# Antibody Fv variants against a putative pterin-4-alpha-carbinolamine dehydratase

The target is a putative bacterial pterin-4-alpha-carbinolamine dehydratase.

Target sequence: MSDELQSRTCTPCRGDVPPMTKAEAKRQLAQTPAWTLSDDGRCIERSFTFDDFKDAMSFVAKLGELAETEGHHPDICFGWGWARVTWQTKKINGLHDNDFIMAAKTDGLAPT

Starting Fv, numbered sequentially along each chain: VH: QITLKESGPTLVKPTQTLTLTCTFSGFSLSTIDMAFSWIRQPPGKALEWLASISSEDIKDYNPSLKSRLTVTKDTSKNQVVLTMTNMDPVDTATYYCARTKQMVFAYWGQGTLVTVSS VL: DIQMTQSPSSLSTSVGDRVTITCRASQDIVDEVAWYQQKPGKAPKLLIYGATTLESGVASRFSGSGSGTDFTFTISSLQPEDVATYFCQQDNTGDYTFGQGTKLEIK

Folding the sequences together gives this model.
Amino acid sequence: MSDELQSRTCTPCRGDVPPMTKAEAKRQLAQTPAWTLSDDGRCIERSFTFDDFKDAMSFVAKLGELAETEGHHPDICFGWGWARVTWQTKKINGLHDNDFIMAAKTDGLAPT
Amino acid sequence: QITLKESGPTLVKPTQTLTLTCTFSGFSLSTIDMAFSWIRQPPGKALEWLASISSEDIKDYNPSLKSRLTVTKDTSKNQVVLTMTNMDPVDTATYYCARTKQMVFAYWGQGTLVTVSS
Amino acid sequence: DIQMTQSPSSLSTSVGDRVTITCRASQDIVDEVAWYQQKPGKAPKLLIYGATTLESGVASRFSGSGSGTDFTFTISSLQPEDVATYFCQQDNTGDYTFGQGTKLEIK
Repeated sequence: MSDELQSRTCTPCRGDVPPMTKAEAKRQLAQTPAWTLSDDGRCIERSFTFDDFKDAMSFVAKLGELAETEGHHPDICFGWGWARVTWQTKKINGLHDNDFIMAAKTDGLAPT
Repeated sequence: QITLKESGPTLVKPTQTLTLTCTFSGFSLSTIDMAFSWIRQPPGKALEWLASISSEDIKDYNPSLKSRLTVTKDTSKNQVVLTMTNMDPVDTATYYCARTKQMVFAYWGQGTLVTVSS
Repeated sequence: DIQMTQSPSSLSTSVGDRVTITCRASQDIVDEVAWYQQKPGKAPKLLIYGATTLESGVASRFSGSGSGTDFTFTISSLQPEDVATYFCQQDNTGDYTFGQGTKLEIK
């Protein structure tokens, strides 16, 4: 797991910053290997599994608290025994360092 | 198994608006995180990317043509639609739709030739 | 914008020969290059992505190499069915630029 990424905090992203290139995103994905690049190259996504709906909902609640603390928010879908989390910096319509920081922190919330 | 098919007019007059539809099968926009692109090829010339749309309705356009292009989708019909305004004879090309897979074009339709002339 | 410059623009060679096509990017794209084959009257077909990775179902006589700005596409032993135009494409940025193509013929 990427302890360096998990220890970082998100910084504000200006809207005129270009999104990461595919090569830049692939380098960052090496530190968060369970995450996949979307087909349009603009977000990263991971699915999580749980024993039941309550465990999935608890994970989502913890992720929501983390997102509020960091000021950077994911898209989340979840149901009985599963959650799917998507990170993107909407301001630049693409990927930024913050997305990978949050991906690493999201991994830290999942049960082993 | 996956197929894409372009449809629309094959002849348009200068200044008219072109509308092309890509219909796809073998998967559903509503159940798979996918992106689709429109690419054109003038006769004997290089391919030119026009626009892309994702399942989350994220859209991207070729900057040199952005003011003339609109891409939309209809997930209930498995369709992606391209609109291009103010057509000119230089826009004569074969227009393809393609499925984008992590920024490469993995599946292509057969293409449709659109001729722009008086 | 990243320009992709292919060479040669056309090539005529014999069945069984080794074919080499090059593509140069106007700036460093690491390994983010794809190669396509387009037969007359057909849509392009993806052969190689990430400079070196063969797409599923693509014959092993096709290969790619290179990094940075200089990339090479190779057919180890030309077959009659390989008559086509070949294109490179950068997939590192969201503006998806293509090379002008190399027309391959059998003499």

All structures and binding effects here are computed, and only experiments could confirm them.

## CDR-H3, CDR-H2 and CDR-L1

The first variant is VH M103->E. The methionine, in CDR-H3, lies against target K22 and G41, and its backbone hydrogen-bonds to that of D39. The Fv bearing this mutation is predicted to engage the target far less tightly than its parent, the starting design. No reliable pose emerges. A carboxylate is probably a poor substitute for a nonpolar side chain so near the acidic target residues D39 and D40. The parent stays.

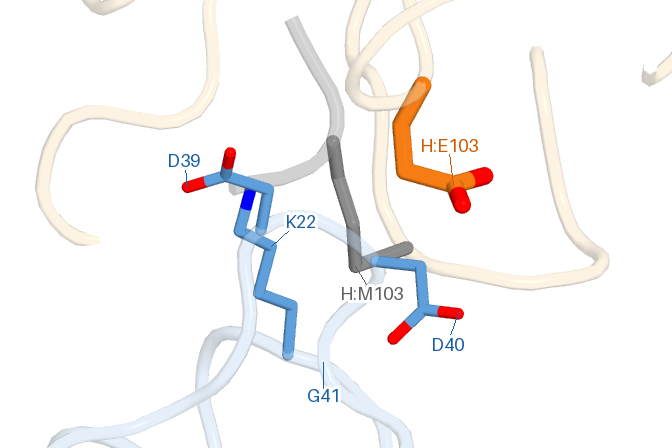
VH M103->E beside target K22, D39, D40 and G41, with the old side chain gray, the new one orange and target residues blue. Each close-up shows one of several predicted models, with close polar atoms joined by dashes; the text goes by what most predictions agree on, which may be fewer bonds.

Next, VH I58->N comes with VL V30->A. The CDR-H2 isoleucine grazes target D40, R42, Q88 and N93, and the CDR-L1 valine rests on target A23. Together the mutations improve predicted binding, and this variant becomes the parent. The asparagine only brushes D40 and Q88, and the alanine hardly reaches A23. Elsewhere, VH D33 settles against target S38 and hydrogen-bonds to the D39 backbone, despite nearing that residue's charge, while VL N92 loses its hydrogen bond to target T21. The benefit may be indirect, and neither mutation can be credited alone.

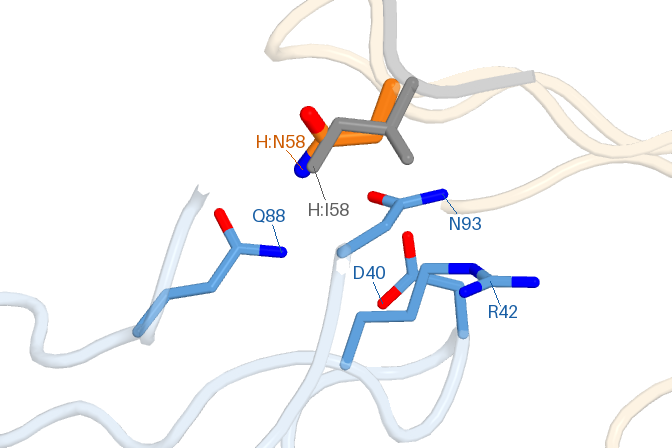
VH I58->N with target D40, R42, Q88 and N93.

VH E56->N is paired with VH T100->Y. The CDR-H2 glutamate sits near the like charge of target E45, and the CDR-H3 threonine just reaches target D39. Modelled in complex, this variant appears to be a much weaker binder, and it is dropped. Its placement is too uncertain to assign contacts. Removing a repulsion ought to be harmless, so crowding by the tyrosine is the likelier cause, though the pair cannot establish that.

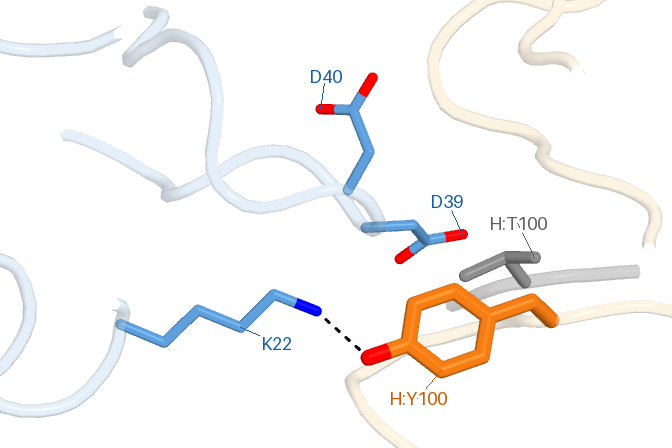
VH T100->Y with target K22, D39 and D40.

## The light chain and CDR-H3 around target K22

VL N92->D changes a CDR-L3 asparagine that lies against target T21, pairs backbone to backbone with K22, and also hydrogen-bonds through its side chain to the backbone of K22 and A23. For this variant, we'd expect binding to be far weaker than the parent's. It yields no dependable pose and is set aside. Aspartate has nearly the same shape as asparagine, which suggests that the added charge or the missing amide donor is responsible.

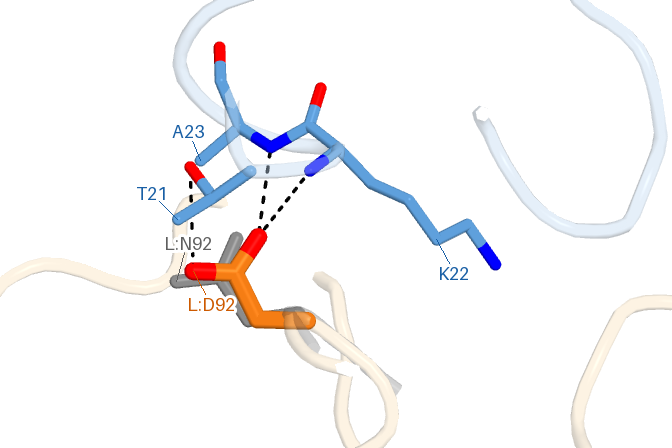
VL N92->D with target T21, K22 and A23.

VL N92->D now appears with VH M34->I, at a CDR-H1 methionine that skims target D39. The Fv bearing both is predicted to hold the target less tightly than the parent does, and neither is kept. The aspartate retains the asparagine's contacts, while the isoleucine makes no lasting one. The pose shifts, pulling VH D33 and VH A35 off target D39 and giving VL D28 a salt bridge to target R27. The contacts do not explain why the loss is milder than with VL N92->D alone.

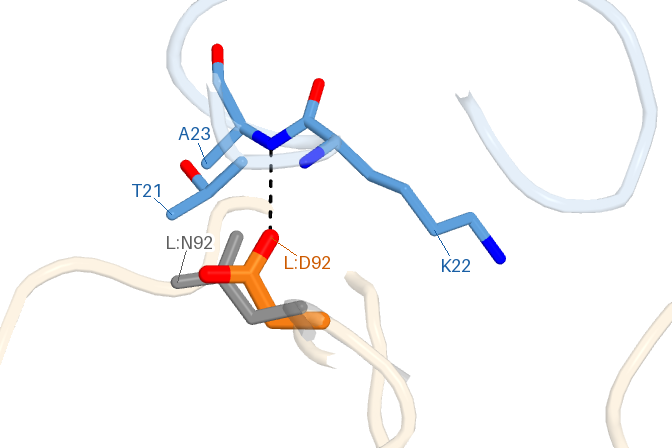
VL N92->D in the double variant, with target T21, K22 and A23.

VH M103->L is combined with VL D95->W. In the parent, the methionine fits against target K22, D40 and G41, while the CDR-L3 aspartate has no consistent target partner. The pair makes computed binding much worse and is discarded. No trustworthy pose is available. Branched leaucine may fit poorly where flexible methionine lies, or the large tryptophan may disturb CDR-L3.

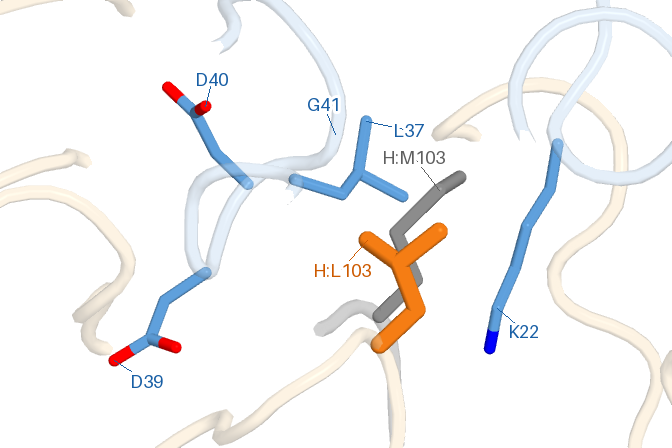
VH M103->L, overlaid on the parent's pose, with target K22, L37, D39, D40 and G41.

VH K101->N comes with VL E32->Y. The CDR-H3 lysine brushes target D39, and the CDR-L1 glutamate forms salt bridges with K22 and K26 on a target helix. In the model, this variant looks like a far weaker binder, so the parent stands. Tyrosine still covers target K22, A23 and K26 but cannot pair with the lysines' charges, and the asparagine finds no stable contact. The pose also shifts. The lost salt bridges are the likeliest cause, although the mutations are not tested separately.

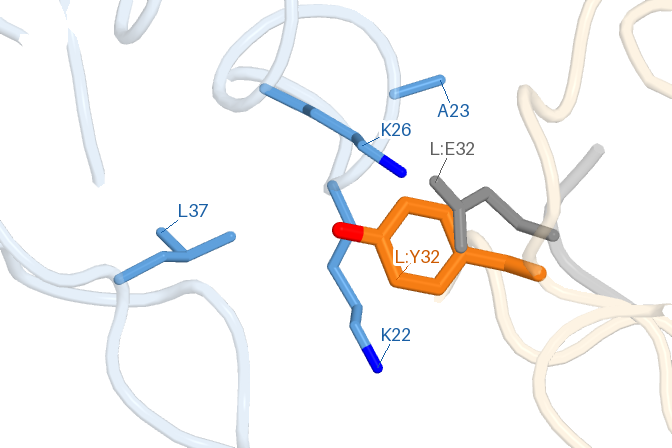
VL E32->Y with target K22, A23, K26 and L37.

## The heavy chain opposite target D39 and E45

VH R99->E reverses the charge of a CDR-H3 arginine that forms a salt bridge with target D39. We'd expect this variant to bind more weakly than the parent, and it is not kept. The glutamate puts a negative charge beside D39, and a regained hydrogen bond from VL N92 to target T21 does not compensate. Turning attraction into repulsion probably accounts for the loss.

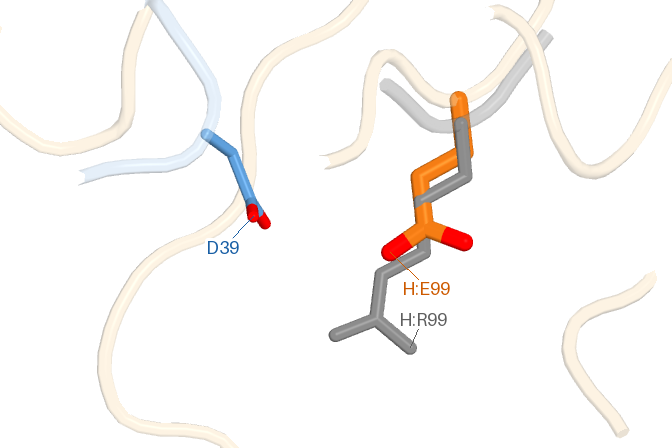
VH R99->E with target D39.

VH E56->R reverses the charge of the CDR-H2 glutamate that lies close to target E45. The Fv bearing it is predicted to engage the target more tightly than the parent does. Arginine forms a salt bridge with E45, which sits on a strand, and lays its long side chain against target C43 and T86. It likely helps both by replacing repulsion with attraction and by adding packing. This variant becomes the parent.

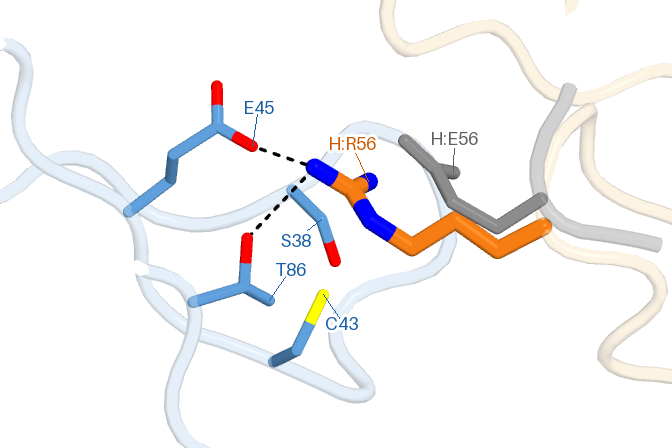
VH E56->R with target S38, C43, E45 and T86.

VH Q102->I replaces a CDR-H3 glutamine whose side chain hydrogen-bonds to the backbone of target L37, and whose own backbone bonds to K22 and D39. The mutation leaves predicted binding about the same, and the parent is retained. Isoleucine gives up the L37 bond but preserves the others, so this position seems to work mainly through its backbone.

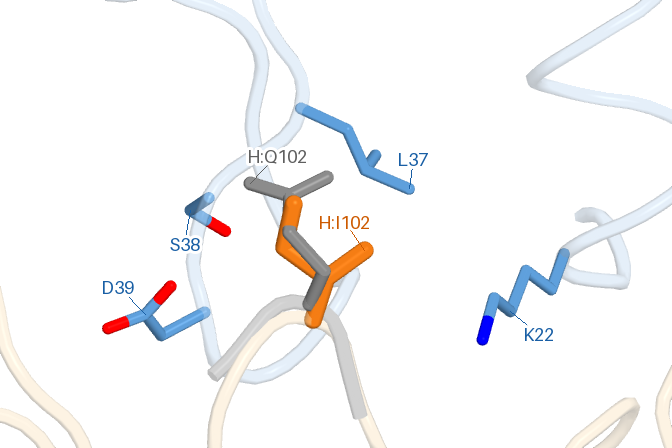
VH Q102->I with target K22, L37, S38 and D39.

## CDR-L3, CDR-H1 and CDR-H3 against the target's loops

VL N92->W puts a large ring in place of the asparagine, which in this parent touches target T21 and hydrogen-bonds to the backbone of K22 and A23. Modelled with the target, the variant seems a much weaker binder and is dropped. Tryptophan lies against T21 and A23 and keeps the main-chain pairing with K22, but the side-chain bond to A23 disappears. Extra surface apparently cannot replace a small, well-placed polar group.

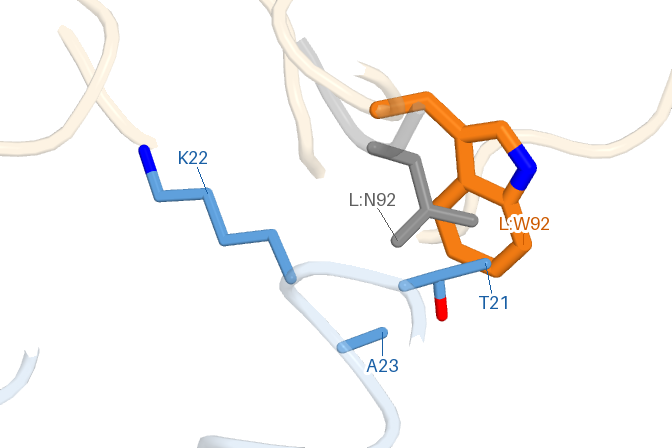
VL N92->W with target T21, K22 and A23.

VH D33->S shortens a CDR-H1 aspartate that rests on target S38 and hydrogen-bonds to the backbone of D39, close to its negative charge. Here we'd expect binding on par with the parent's, and the mutation is not adopted. Serine makes only a main-chain hydrogen bond with D39, while VH R56 leaves target C43 and gains a salt bridge to target D75. Relief from repulsion may offset the lost packing.

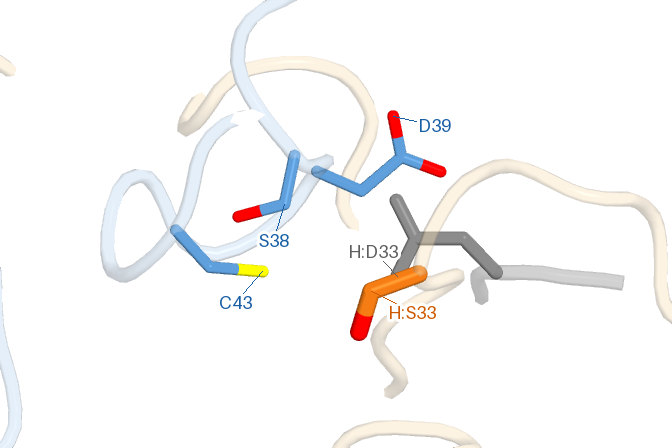
VH D33->S with target S38, D39 and C43.

VL Y96->W enlarges a CDR-L3 tyrosine that only grazes target D40. The Fv bearing it is computed to engage the target about as tightly as the parent, which stays. Tryptophan has no persistent target contact, so neither ring seems to contribute much directly.

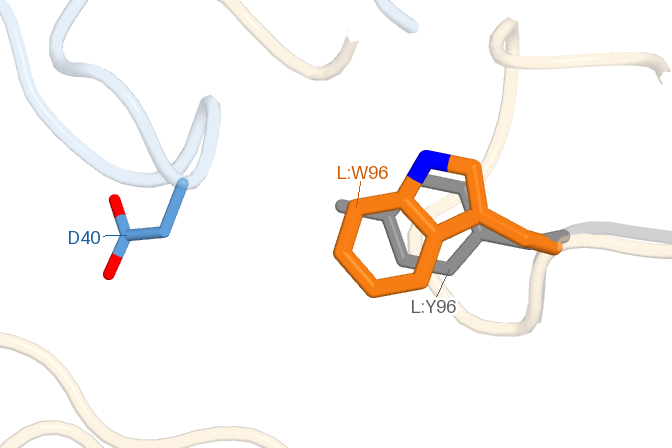
VL Y96->W with target D40.

VH D33->Y places an aromatic ring where the aspartate meets target S38 and D39. This makes little difference to predicted binding and is not carried forward. Tyrosine spreads over target S38, D40 and C43 and hydrogen-bonds to D40. Meanwhile, VH R56 loses its contact with C43 and approaches the positive charge of target R84. The local gains may be cancelled by this cost to a neighbour, or the position may simply be tolerant.

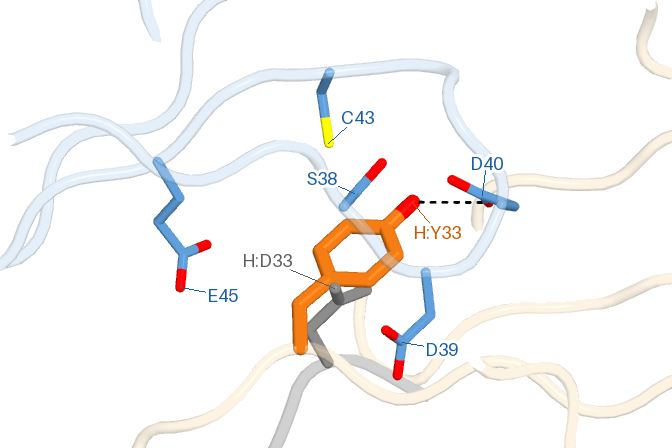
VH D33->Y with target S38, D39, D40, C43 and E45.

VH R99->G and VH T100->R together move an arginine one place along CDR-H3. The original arginine forms a salt bridge with target D39, which the threonine scarcely reaches. As modelled, the variant appears to bind far more weakly, and it is discarded. Its pose is unresolved. The relocated arginine may point the wrong way to pair with D39, and glycine may loosen the loop. A bulky residue at VH 100 could also be at fault, as suspected for the earlier tyrosine.

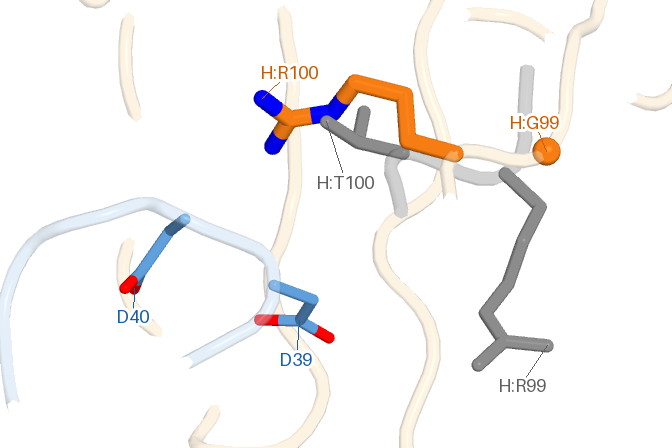
VH R99->G and VH T100->R with target D39 and D40.

VH D33->N is paired with VL N92->F. The aspartate contacts target S38 and D39, and the light-chain asparagine contacts target T21, K22 and A23. We'd expect much weaker binding than the parent's, so neither mutation is kept. VH N33 still touches S38 but lacks the bond to D39, and VH R56 comes off target C43. VL F92 behaves like the tryptophan, covering T21 and A23 without bonding to the A23 backbone. Since VH 33 accepts both serine and tyrosine, phenylalanine is the stronger suspect, though it is not tested alone.

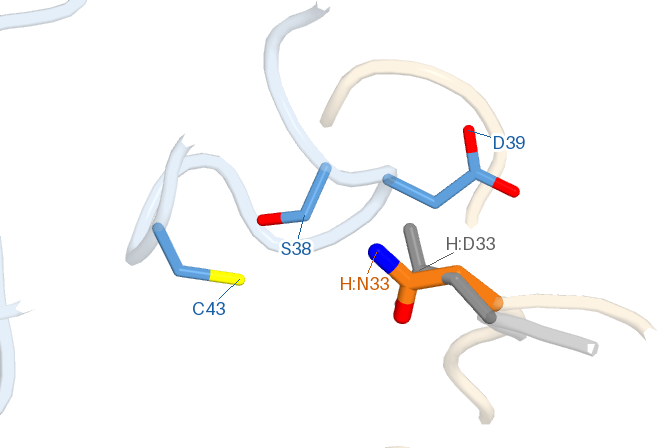
VH D33->N with target S38, D39 and C43.

VL T93->Y changes a CDR-L3 threonine in glancing contact with target T21. The Fv bearing it is predicted to hold the target about as tightly as the parent does, and the threonine stays. Tyrosine sits more fully against T21, but VL D31 loses its salt bridge to target K26. The effects may roughly balance.

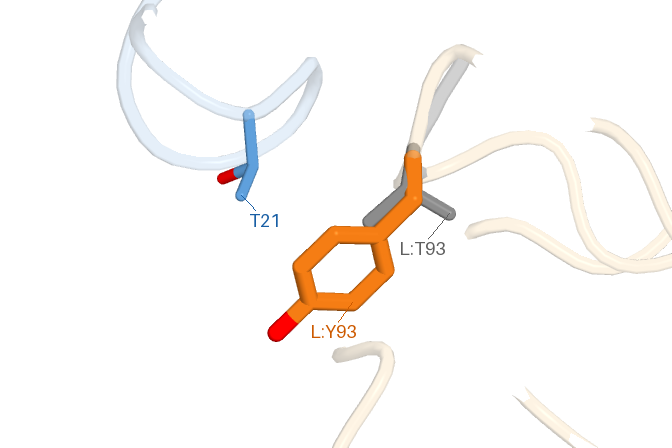
VL T93->Y with target T21.

VL G94->R adds a long, charged side chain at a CDR-L3 glycine with no regular target contact. The mutation improves predicted binding and is kept. Arginine hydrogen-bonds to the backbone of target D40 and lies along target R42 despite their like charges. VH S54 now meets D40, VH N58 meets R42 and VL E32 meets target A23, while hydrogen bonds from VH K59 to target N93 and from VH Q102 to target L37 are lost. The closer fit around the D40 to R42 loop plausibly outweighs these losses and the repulsion.

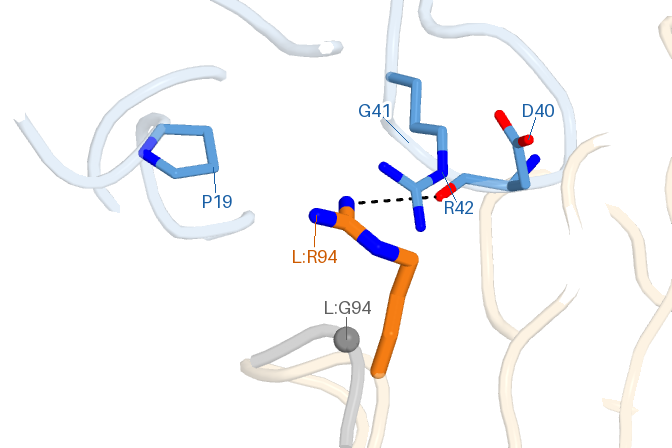
VL G94->R with target P19, D40, G41 and R42.

## The whole interface

The best design carries VH E56->R, VH I58->N, VL V30->A and VL G94->R. It is predicted to bind far better than the starting Fv, and its interface is modelled with confidence.

Final sequence: VH: QITLKESGPTLVKPTQTLTLTCTFSGFSLSTIDMAFSWIRQPPGKALEWLASISSRDNKDYNPSLKSRLTVTKDTSKNQVVLTMTNMDPVDTATYYCARTKQMVFAYWGQGTLVTVSS VL: DIQMTQSPSSLSTSVGDRVTITCRASQDIADEVAWYQQKPGKAPKLLIYGATTLESGVASRFSGSGSGTDFTFTISSLQPEDVATYFCQQDNTRDYTFGQGTKLEIK

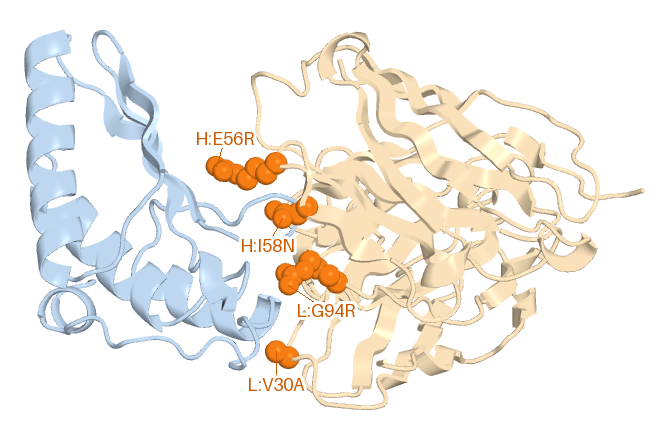
The final complex, with the target pale blue, the Fv pale orange and side chains that differ from the start as orange spheres.

The predictions favor a binder that matches oppositely charged patches on this target. Acidic side chains at VL 31, 32 and 91 face the helical lysines K22 and K26, while arginines at VH 99 and VH 56 pair with target D39 and E45. Another arginine, at VL 94, reaches the target's D40 backbone, and VH D60 pairs with nearby target R42.

They also favor a small neutral amide at VL 92, against the target backbone at K22 and A23, and methionine at VH 103, between target K22 and the D39 loop. Asparagine at VH 58 and alanine at VL 30 are supported only as a pair. VH 33, VH 102, VL 93 and VL 96 tolerate the single mutations tried, without clear gain.

The models argue against acids at VH 56, VH 99, VH 103 and VL 92, and against aromatic rings at VL 92. Less certainly, because the evidence comes from paired mutations, they also discourage bulk at VH 100 and removal of the negative charge at VL 32.